Designing a minibinder against a bacterial nucleotidyltransferase domain

The target is a bacterial protein containing a nucleotidyltransferase domain. Its site combines a helical stretch bearing exposed hydrophobic side chains, a neighbouring strand, and a further helix rich in charged residues.

Target sequence: MKVTDKWVQKFVREVLPQIVRQYCPRQVVLFGSRARGTAKEESDLDIIVISDRFEGTPFLKRMPALLRLVPLAKHIDYLCYTPEEFERLRGSSATVRAALEEGVVLVEDGEPVVALD

The starting binder, 76 residues long: NNNGESIEEKIRRFALTQLMALADLVILALENGKPDEVSIDKEDVVVLKALFEMVKSELSEEEVELYEEFIRKMEQ

Computed backbone of the complex, before any changes:
């Protein structure tokens, strides 16, 4: 799969490898306006990260840990779940449902699935 | 032209996103009879309270009650 959004490309090139190395996520999903193709230049990156390595870490501590991995000059809004949490939320969370319907998968089954130049 | 959000609007939207996600997890834990699955340490209670007050008017009545009870428990 190829992404054309310049901030998504920068995230995939500069940030995603560190997330994969440190968290071994089962999935990473881009959602929100950049996934829908309605983003403006100033729009945030909206990212779901699904990893077993969040087990035992309080929810509110997960996002700051990811932000510290690699700074990016664009604001990133992380939602971080364990696989079990994400599966349970499929039926009840509007955000999770939207991500499943319209999200762009960046990592699937632990493997980056987005092509870069 | 009004294409950009102010810094305050971005912080508010960020806080709302995080608190709605946390509420989803707390509700799920309660529905499954596992209330201890969601934890927040006492230092983070200060952060949670600040975020909650920032976006309280945009939360549902159920979410407001959930966070007020959760914060009260964490302050014990």
């Amino acid at each position: 799969m190829k992404v054309t959004d310049k901030w998504v490309q920068k995230f995939v090139r500069e940030v995603l490898p560190q997330i994969v190395r440190q968290y071994c996520p089962r999935q990473v999903v881009l959602f929100g306006s950049r996934a829908r193709g309605t983003a403006k230049e100033e729009s945030d990156l909206d990212i779901i990260v699904i990893s077993d390595r969040f087990e035992g870490t309080p929810f509110l501590k997960r996002m700051p840990a990811l932000l510290r991995l690699v700074p990016l000059a664009k604001h990133i809004d992380y939602l971080c779940y364990t696989p079990e949490e994400f599966e349970r939320l499929r039926g009840s969370s509007a955000t999770v449902r939207a991500a499943l319907e319209e999200g762009v998968v960046l990592v699937e089954d632990g493997e980056p699935v987005v092509a870069l130049d | 032209n009004n294409n950009g959000e102010s810094i305050e609007e971005k912080i508010r939207r960020f806080a709302l996103t995080q608190l709605m996600a946390l509420a989803d997890l707390v509700i799920l834990a309660l529905e499954n009879g596992k209330p201890d699955e969601v934890s927040i340490d006492k230092e983070d209670v200060v952060v949670l309270k600040a975020l909650f007050e920032m976006v309280k008017s945009e939360l549902s009545e159920e979410e407001v009650e959930l966070y007020e009870e959760f914060i009260r428990k964490m302050e014990q």

All structures and binding outcomes here come from computation, and none has been measured. Initially, the binder's first helix lies across target F59, L60 and the strand around D77, while a loop and the second helix approach target L60 and K61. Each step makes replacements in the binder and is compared with the incumbent, the best design so far.

What happens with S to A at position 39, in the loop, and D to T at position 44, in the second helix?

Result: The variant is predicted to bind worse. Binder S39 only grazes target P58 and F59, but binder D44 forms a salt bridge with target K61, which neutral threonine cannot keep. That may be the cost, although the variant has no reliable pose and the replacements are not separated. The starting design stays.

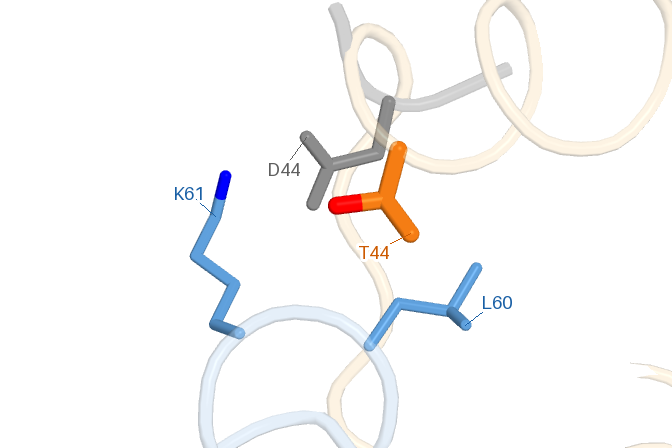
D to T at position 44, overlaid on the earlier pose near target L60 and K61, with the old side chain gray, the new one orange and target residues blue. Throughout, dashed lines are the polar contacts of just the one model drawn; some don't hold up in repeat predictions, and the text doesn't count them.

How does the first helix take F to L at position 14 with A to V at position 21?

Result: Predicted affinity falls, and both are dropped. Binder F14 rests against target M63, H75 and D77, and binder A21 against F59. Leucine offers less surface and valine needs more room, but without a dependable pose either explanation is a guess.

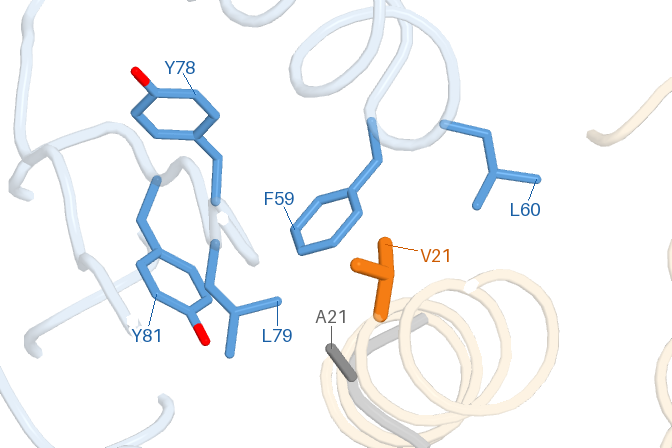
A to V at position 21, with target F59, L79 and Y81.

What about T to H at position 17 and A to I at position 21, on the same helix?

Result: This pair is expected to reduce affinity and is set aside. Binder T17 lies against target D77 and L79, a turn from where A21 meets F59. Larger side chains could crowd this face, though the model cannot place the variant with confidence.

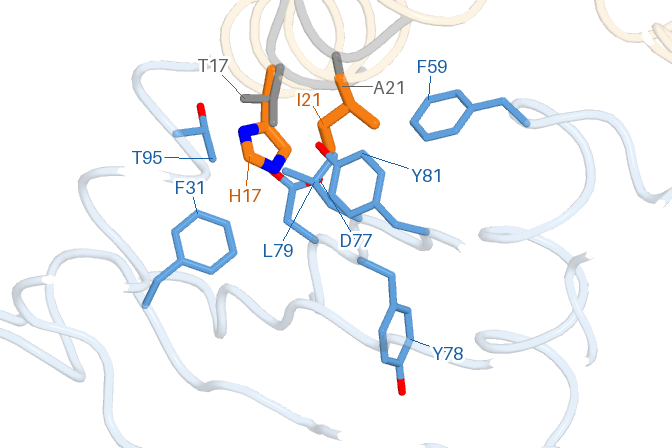
T to H at position 17 and A to I at position 21, overlaid on the earlier pose near target F59, D77 and L79.

Further along that helix, what follows from L to Q at position 22 and L to F at position 28?

Result: The design is predicted to bind far worse and is discarded. Binder L22 touches target F59 and L60, while binder L28 leans on R88. A polar amide in that hydrophobic patch is a plausible culprit, but no trustworthy pose emerges and neither replacement is tested alone.

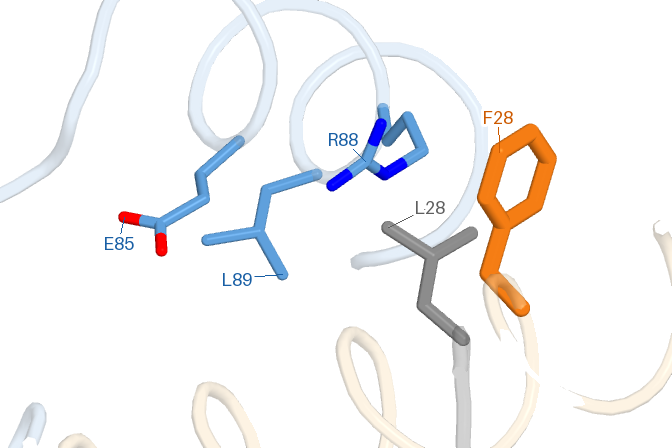
L to F at position 28, with target E85, R88 and L89.

What does S to P at position 39 do in the loop?

Result: It is predicted to strengthen binding, and this design becomes the incumbent. Where serine hardly reached the target, P39 makes a backbone-to-backbone hydrogen bond with target F59. Proline restricts the backbone and may hold the loop in a suitable shape. The pose also shifts: binder F14 gains target P64, and binder Q18 meets L60 while giving up its hydrogen bond to D77.

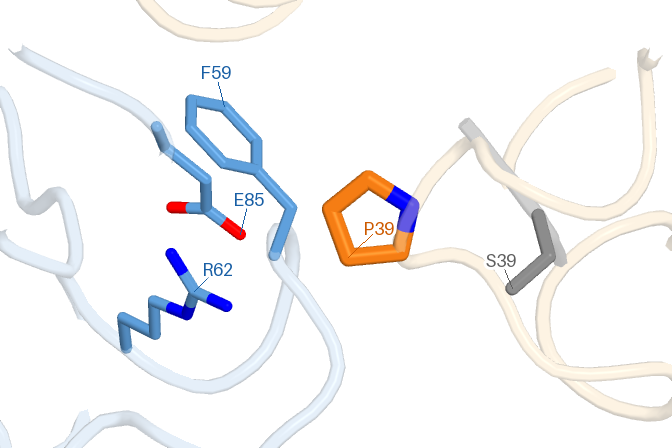
S to P at position 39 near target F59, R62 and E85, with the old binder overlaid on the new pose.

How does A to V at position 21 fare by itself?

Result: Predicted affinity drops, so alanine stays. Valine keeps alanine's contacts with target F59 and L79 and adds Y81, while binder L51 loses target L60. The extra bulk may prop the helix away from its best fit, and valine also favors helices less than alanine does.

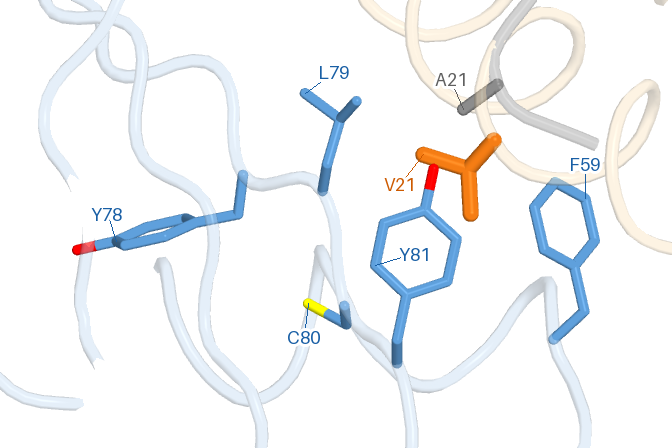
A to V at position 21, with target F59, L79 and Y81.

What comes of N to Y at position 2 and L to Y at position 25, both in the first helix?

Result: Predicted binding is about the same, and the incumbent stands. Binder Y2 merely brushes target A73. Binder L25 sits against target F59, Y81 and L89, whereas Y25 lies on E85, R88 and L89 and hydrogen-bonds to the E85 backbone. The backbone bond from binder P39 disappears, so gains and losses may cancel.

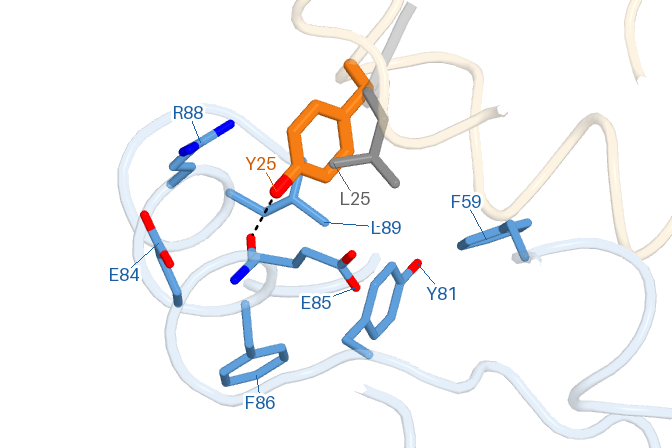
L to Y at position 25, with target F59, Y81, E85, R88 and L89.

In the middle of the first helix, what is the effect of Q to W at position 18?

Result: It is expected to reduce affinity sharply and is rejected. Glutamine touches target L60 and M63, while tryptophan touches F59 and L60. The salt bridge from binder D44 to target K61 goes, as does the contact of binder L51 with L60. The rigid ring system probably takes up room that its neighbours need.

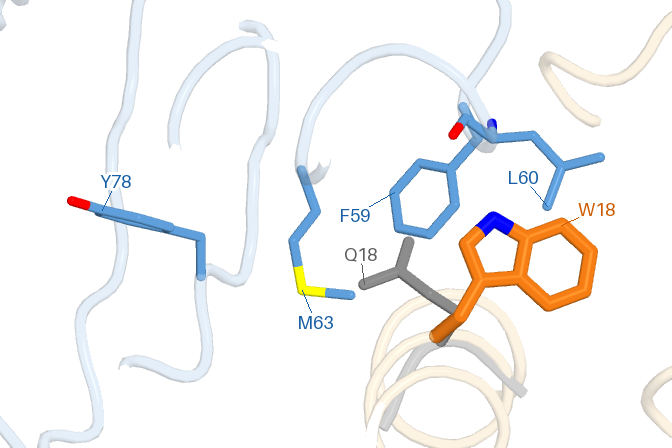
Q to W at position 18, with target F59, L60 and M63.

And Q to M at position 18?

Result: Predicted affinity is essentially unchanged, and glutamine is retained. Methionine preserves the contacts with target L60 and M63 and adds F59. Taken with tryptophan, this suggests that a slender, flexible shape matters more here than polarity.

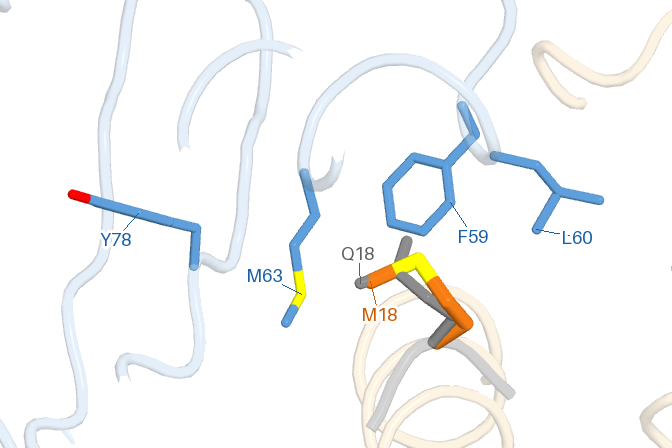
Q to M at position 18, with target F59, L60 and M63.

How does the second helix respond to L to P at position 48?

Result: The replacement is predicted to weaken binding and is not kept. Both side chains only skim target L60, but on the first helix binder F14 loses target P64 and binder Q18 loses L60. Proline disrupts helical hydrogen bonding, so the effect may travel through the binder's fold.

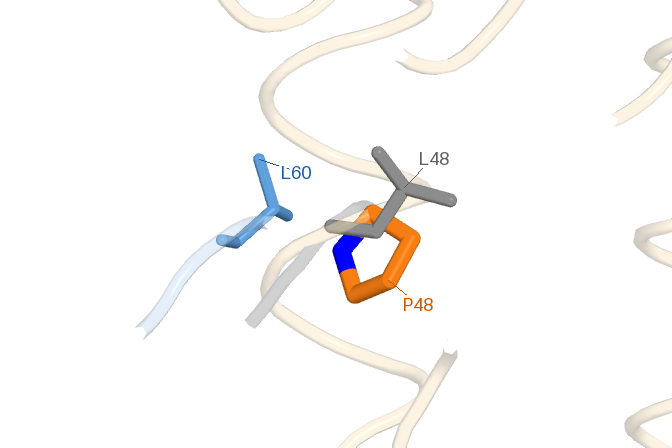
L to P at position 48, with target L60.

What if A to L at position 21 accompanies L to F at position 51, one in each of these helices?

Result: The variant is predicted to bind worse, leaving the incumbent in place. Binder L21 touches target F59 and L79 as alanine does, but F51 lacks leucine's steady contact with target L60, and binder T17 lets go of D77. Either enlargement could be responsible.

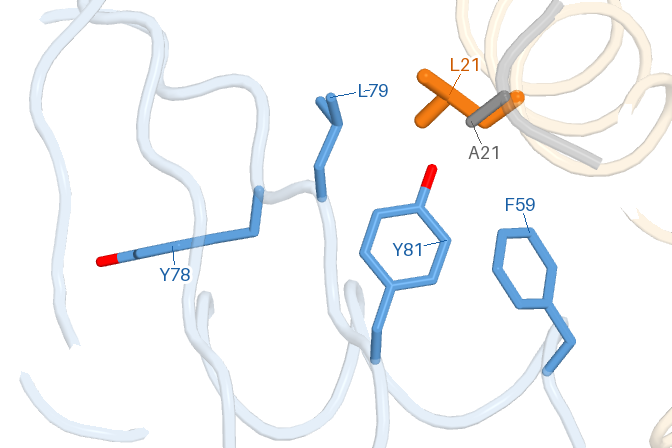
A to L at position 21, with target F59, L79 and Y81.

What happens with L to M at position 28 and, in the loop, E to D at position 37?

Result: Predicted affinity holds roughly level, and neither is adopted. Methionine lies on target R88 just as leucine does. The shorter D37 gives up only a glancing contact with that arginine, so these conservative replacements seem to alter little.

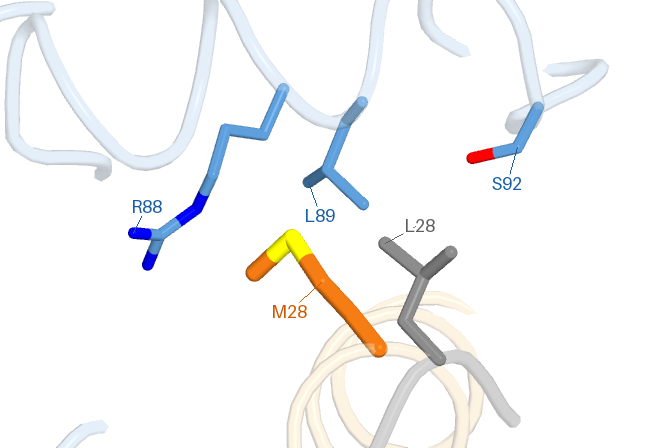
L to M at position 28, with target R88, L89 and S92.

How about T to Q at position 17 with L to E at position 48?

Result: Predicted affinity falls, and the incumbent remains. Binder Q17 still touches target D77 but lacks threonine's hydrogen bond to it. Binder E48 presses a charged side chain against hydrophobic target L60, which binder Q18 and I40 no longer reach. Both changes could contribute.

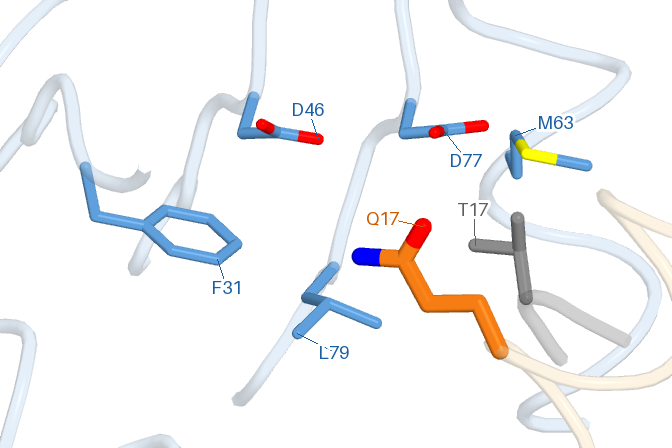
T to Q at position 17, with target M63, D77 and L79.

Toward opposite ends of the first helix, what do N to P at position 2 and L to W at position 28 bring?

Result: The pair is expected to enhance affinity greatly, and both enter the incumbent. Position 2 has no steady target contact before or after. Binder W28 lies on target R88, where its broad ring could suit arginine better than leucine does. Binder Q18 gains target F59 and a hydrogen bond to the Y78 backbone, and binder D24 gains L89. Tryptophan is the likelier source, but it is not tested alone.

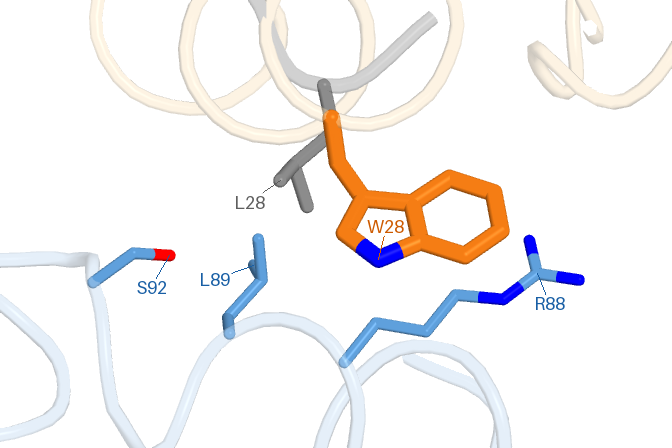
L to W at position 28, with target R88, L89 and S92.

In the second helix, what does V to L at position 47 do?

Result: The design is predicted to bind better and takes over as incumbent. Valine makes no lasting target contact, whereas the longer leucine reaches target L60, although binder Q18 loses that residue. Added hydrophobic cover and leucine's preference for helices may both help.

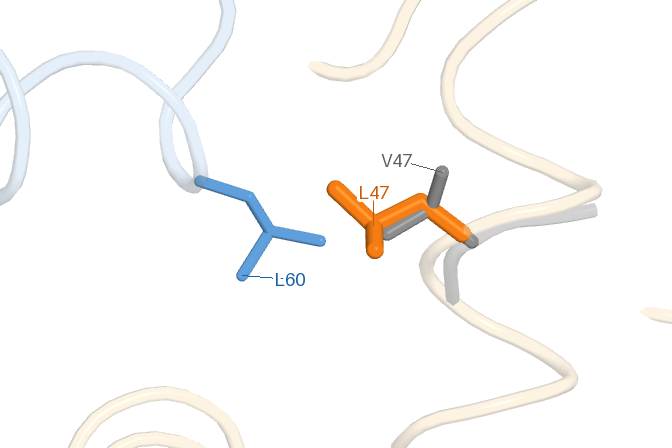
V to L at position 47, with target L60.

Next door, what about L to A at position 48?

Result: Predicted affinity falls steeply, so leucine stays. In this incumbent, binder L48 sits firmly against target L60, which alanine scarcely reaches. Binder I40 and L51 lose L60 too, suggesting that L48 supports a whole hydrophobic cluster. A new salt bridge from binder D41 to target K61 evidently does not compensate.

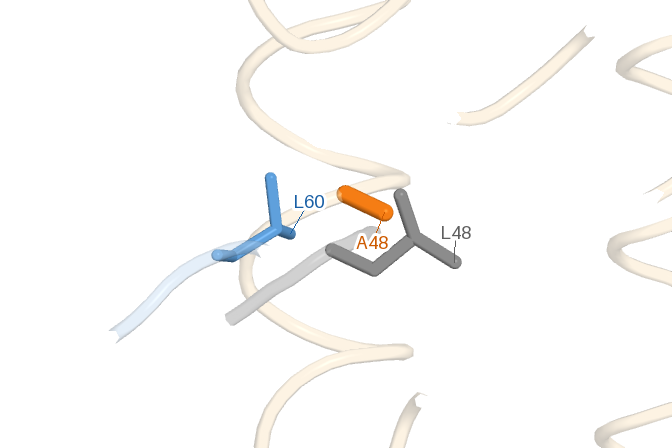
L to A at position 48, with target L60.

One turn further on, what follows from L to Y at position 51?

Result: It is predicted to weaken binding and is not carried forward. Tyrosine still touches target L60, but binder Q18 loses target F59 and its hydrogen bond to the Y78 backbone, and binder A21 loses L79. The larger ring may nudge the first helix out of place.

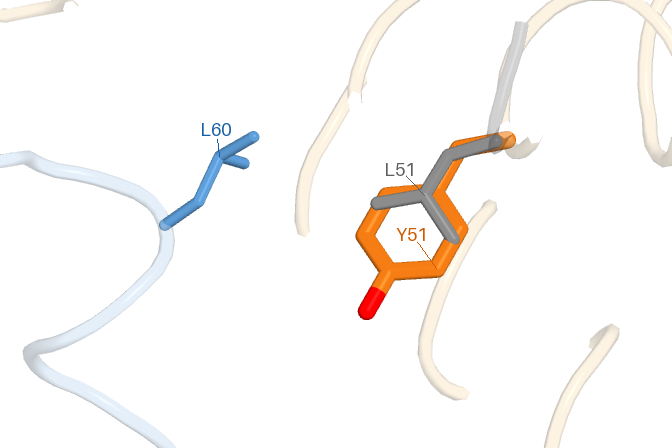
L to Y at position 51, with target L60.

The best design overall carries N to P at position 2, L to W at position 28, S to P at position 39 and V to L at position 47. It is predicted to bind far better than the starting design, and its interface is modelled with confidence.

Final sequence: NPNGESIEEKIRRFALTQLMALADLVIWALENGKPDEVPIDKEDVVLLKALFEMVKSELSEEEVELYEEFIRKMEQ

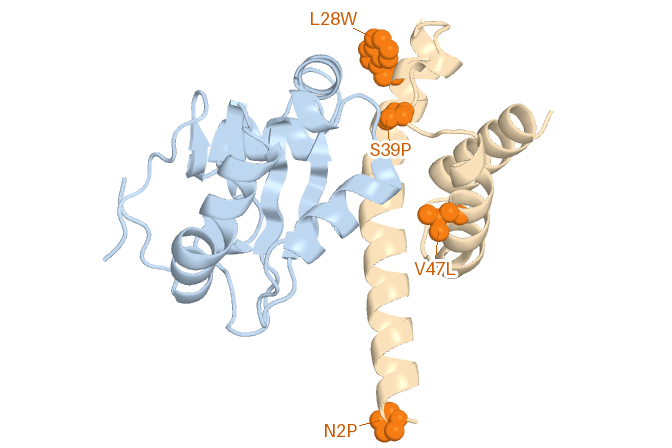
The final complex, with the target pale blue, the binder pale orange and side chains that differ from the start as orange spheres.

The predictions favor a binder that surrounds target F59 and L60 with well-fitted hydrophobic side chains. On F59, that means a small alanine at binder position 21, leucines at 22 and 25, and a slender glutamine or methionine at 18. On L60, it means isoleucine at 40 and leucines at 47, 48 and 51. Proline at 39 suits the loop whose backbone meets F59.

Around this core, the favored design places binder W28 on target R88, F14 on M63 and P64, and T17 on D77. Salt bridges join binder D44 to target K61, binder E37 to target R88, and binder R13 to the target's own D44, although no step isolates their value.

The predictions argue against enlarging binder position 21, tryptophan at 18, aromatic rings at 51, and alanine or proline at 48. On the weaker evidence of paired replacements, they also discourage glutamine at 22, glutamate at 48 and removing the charge at 44.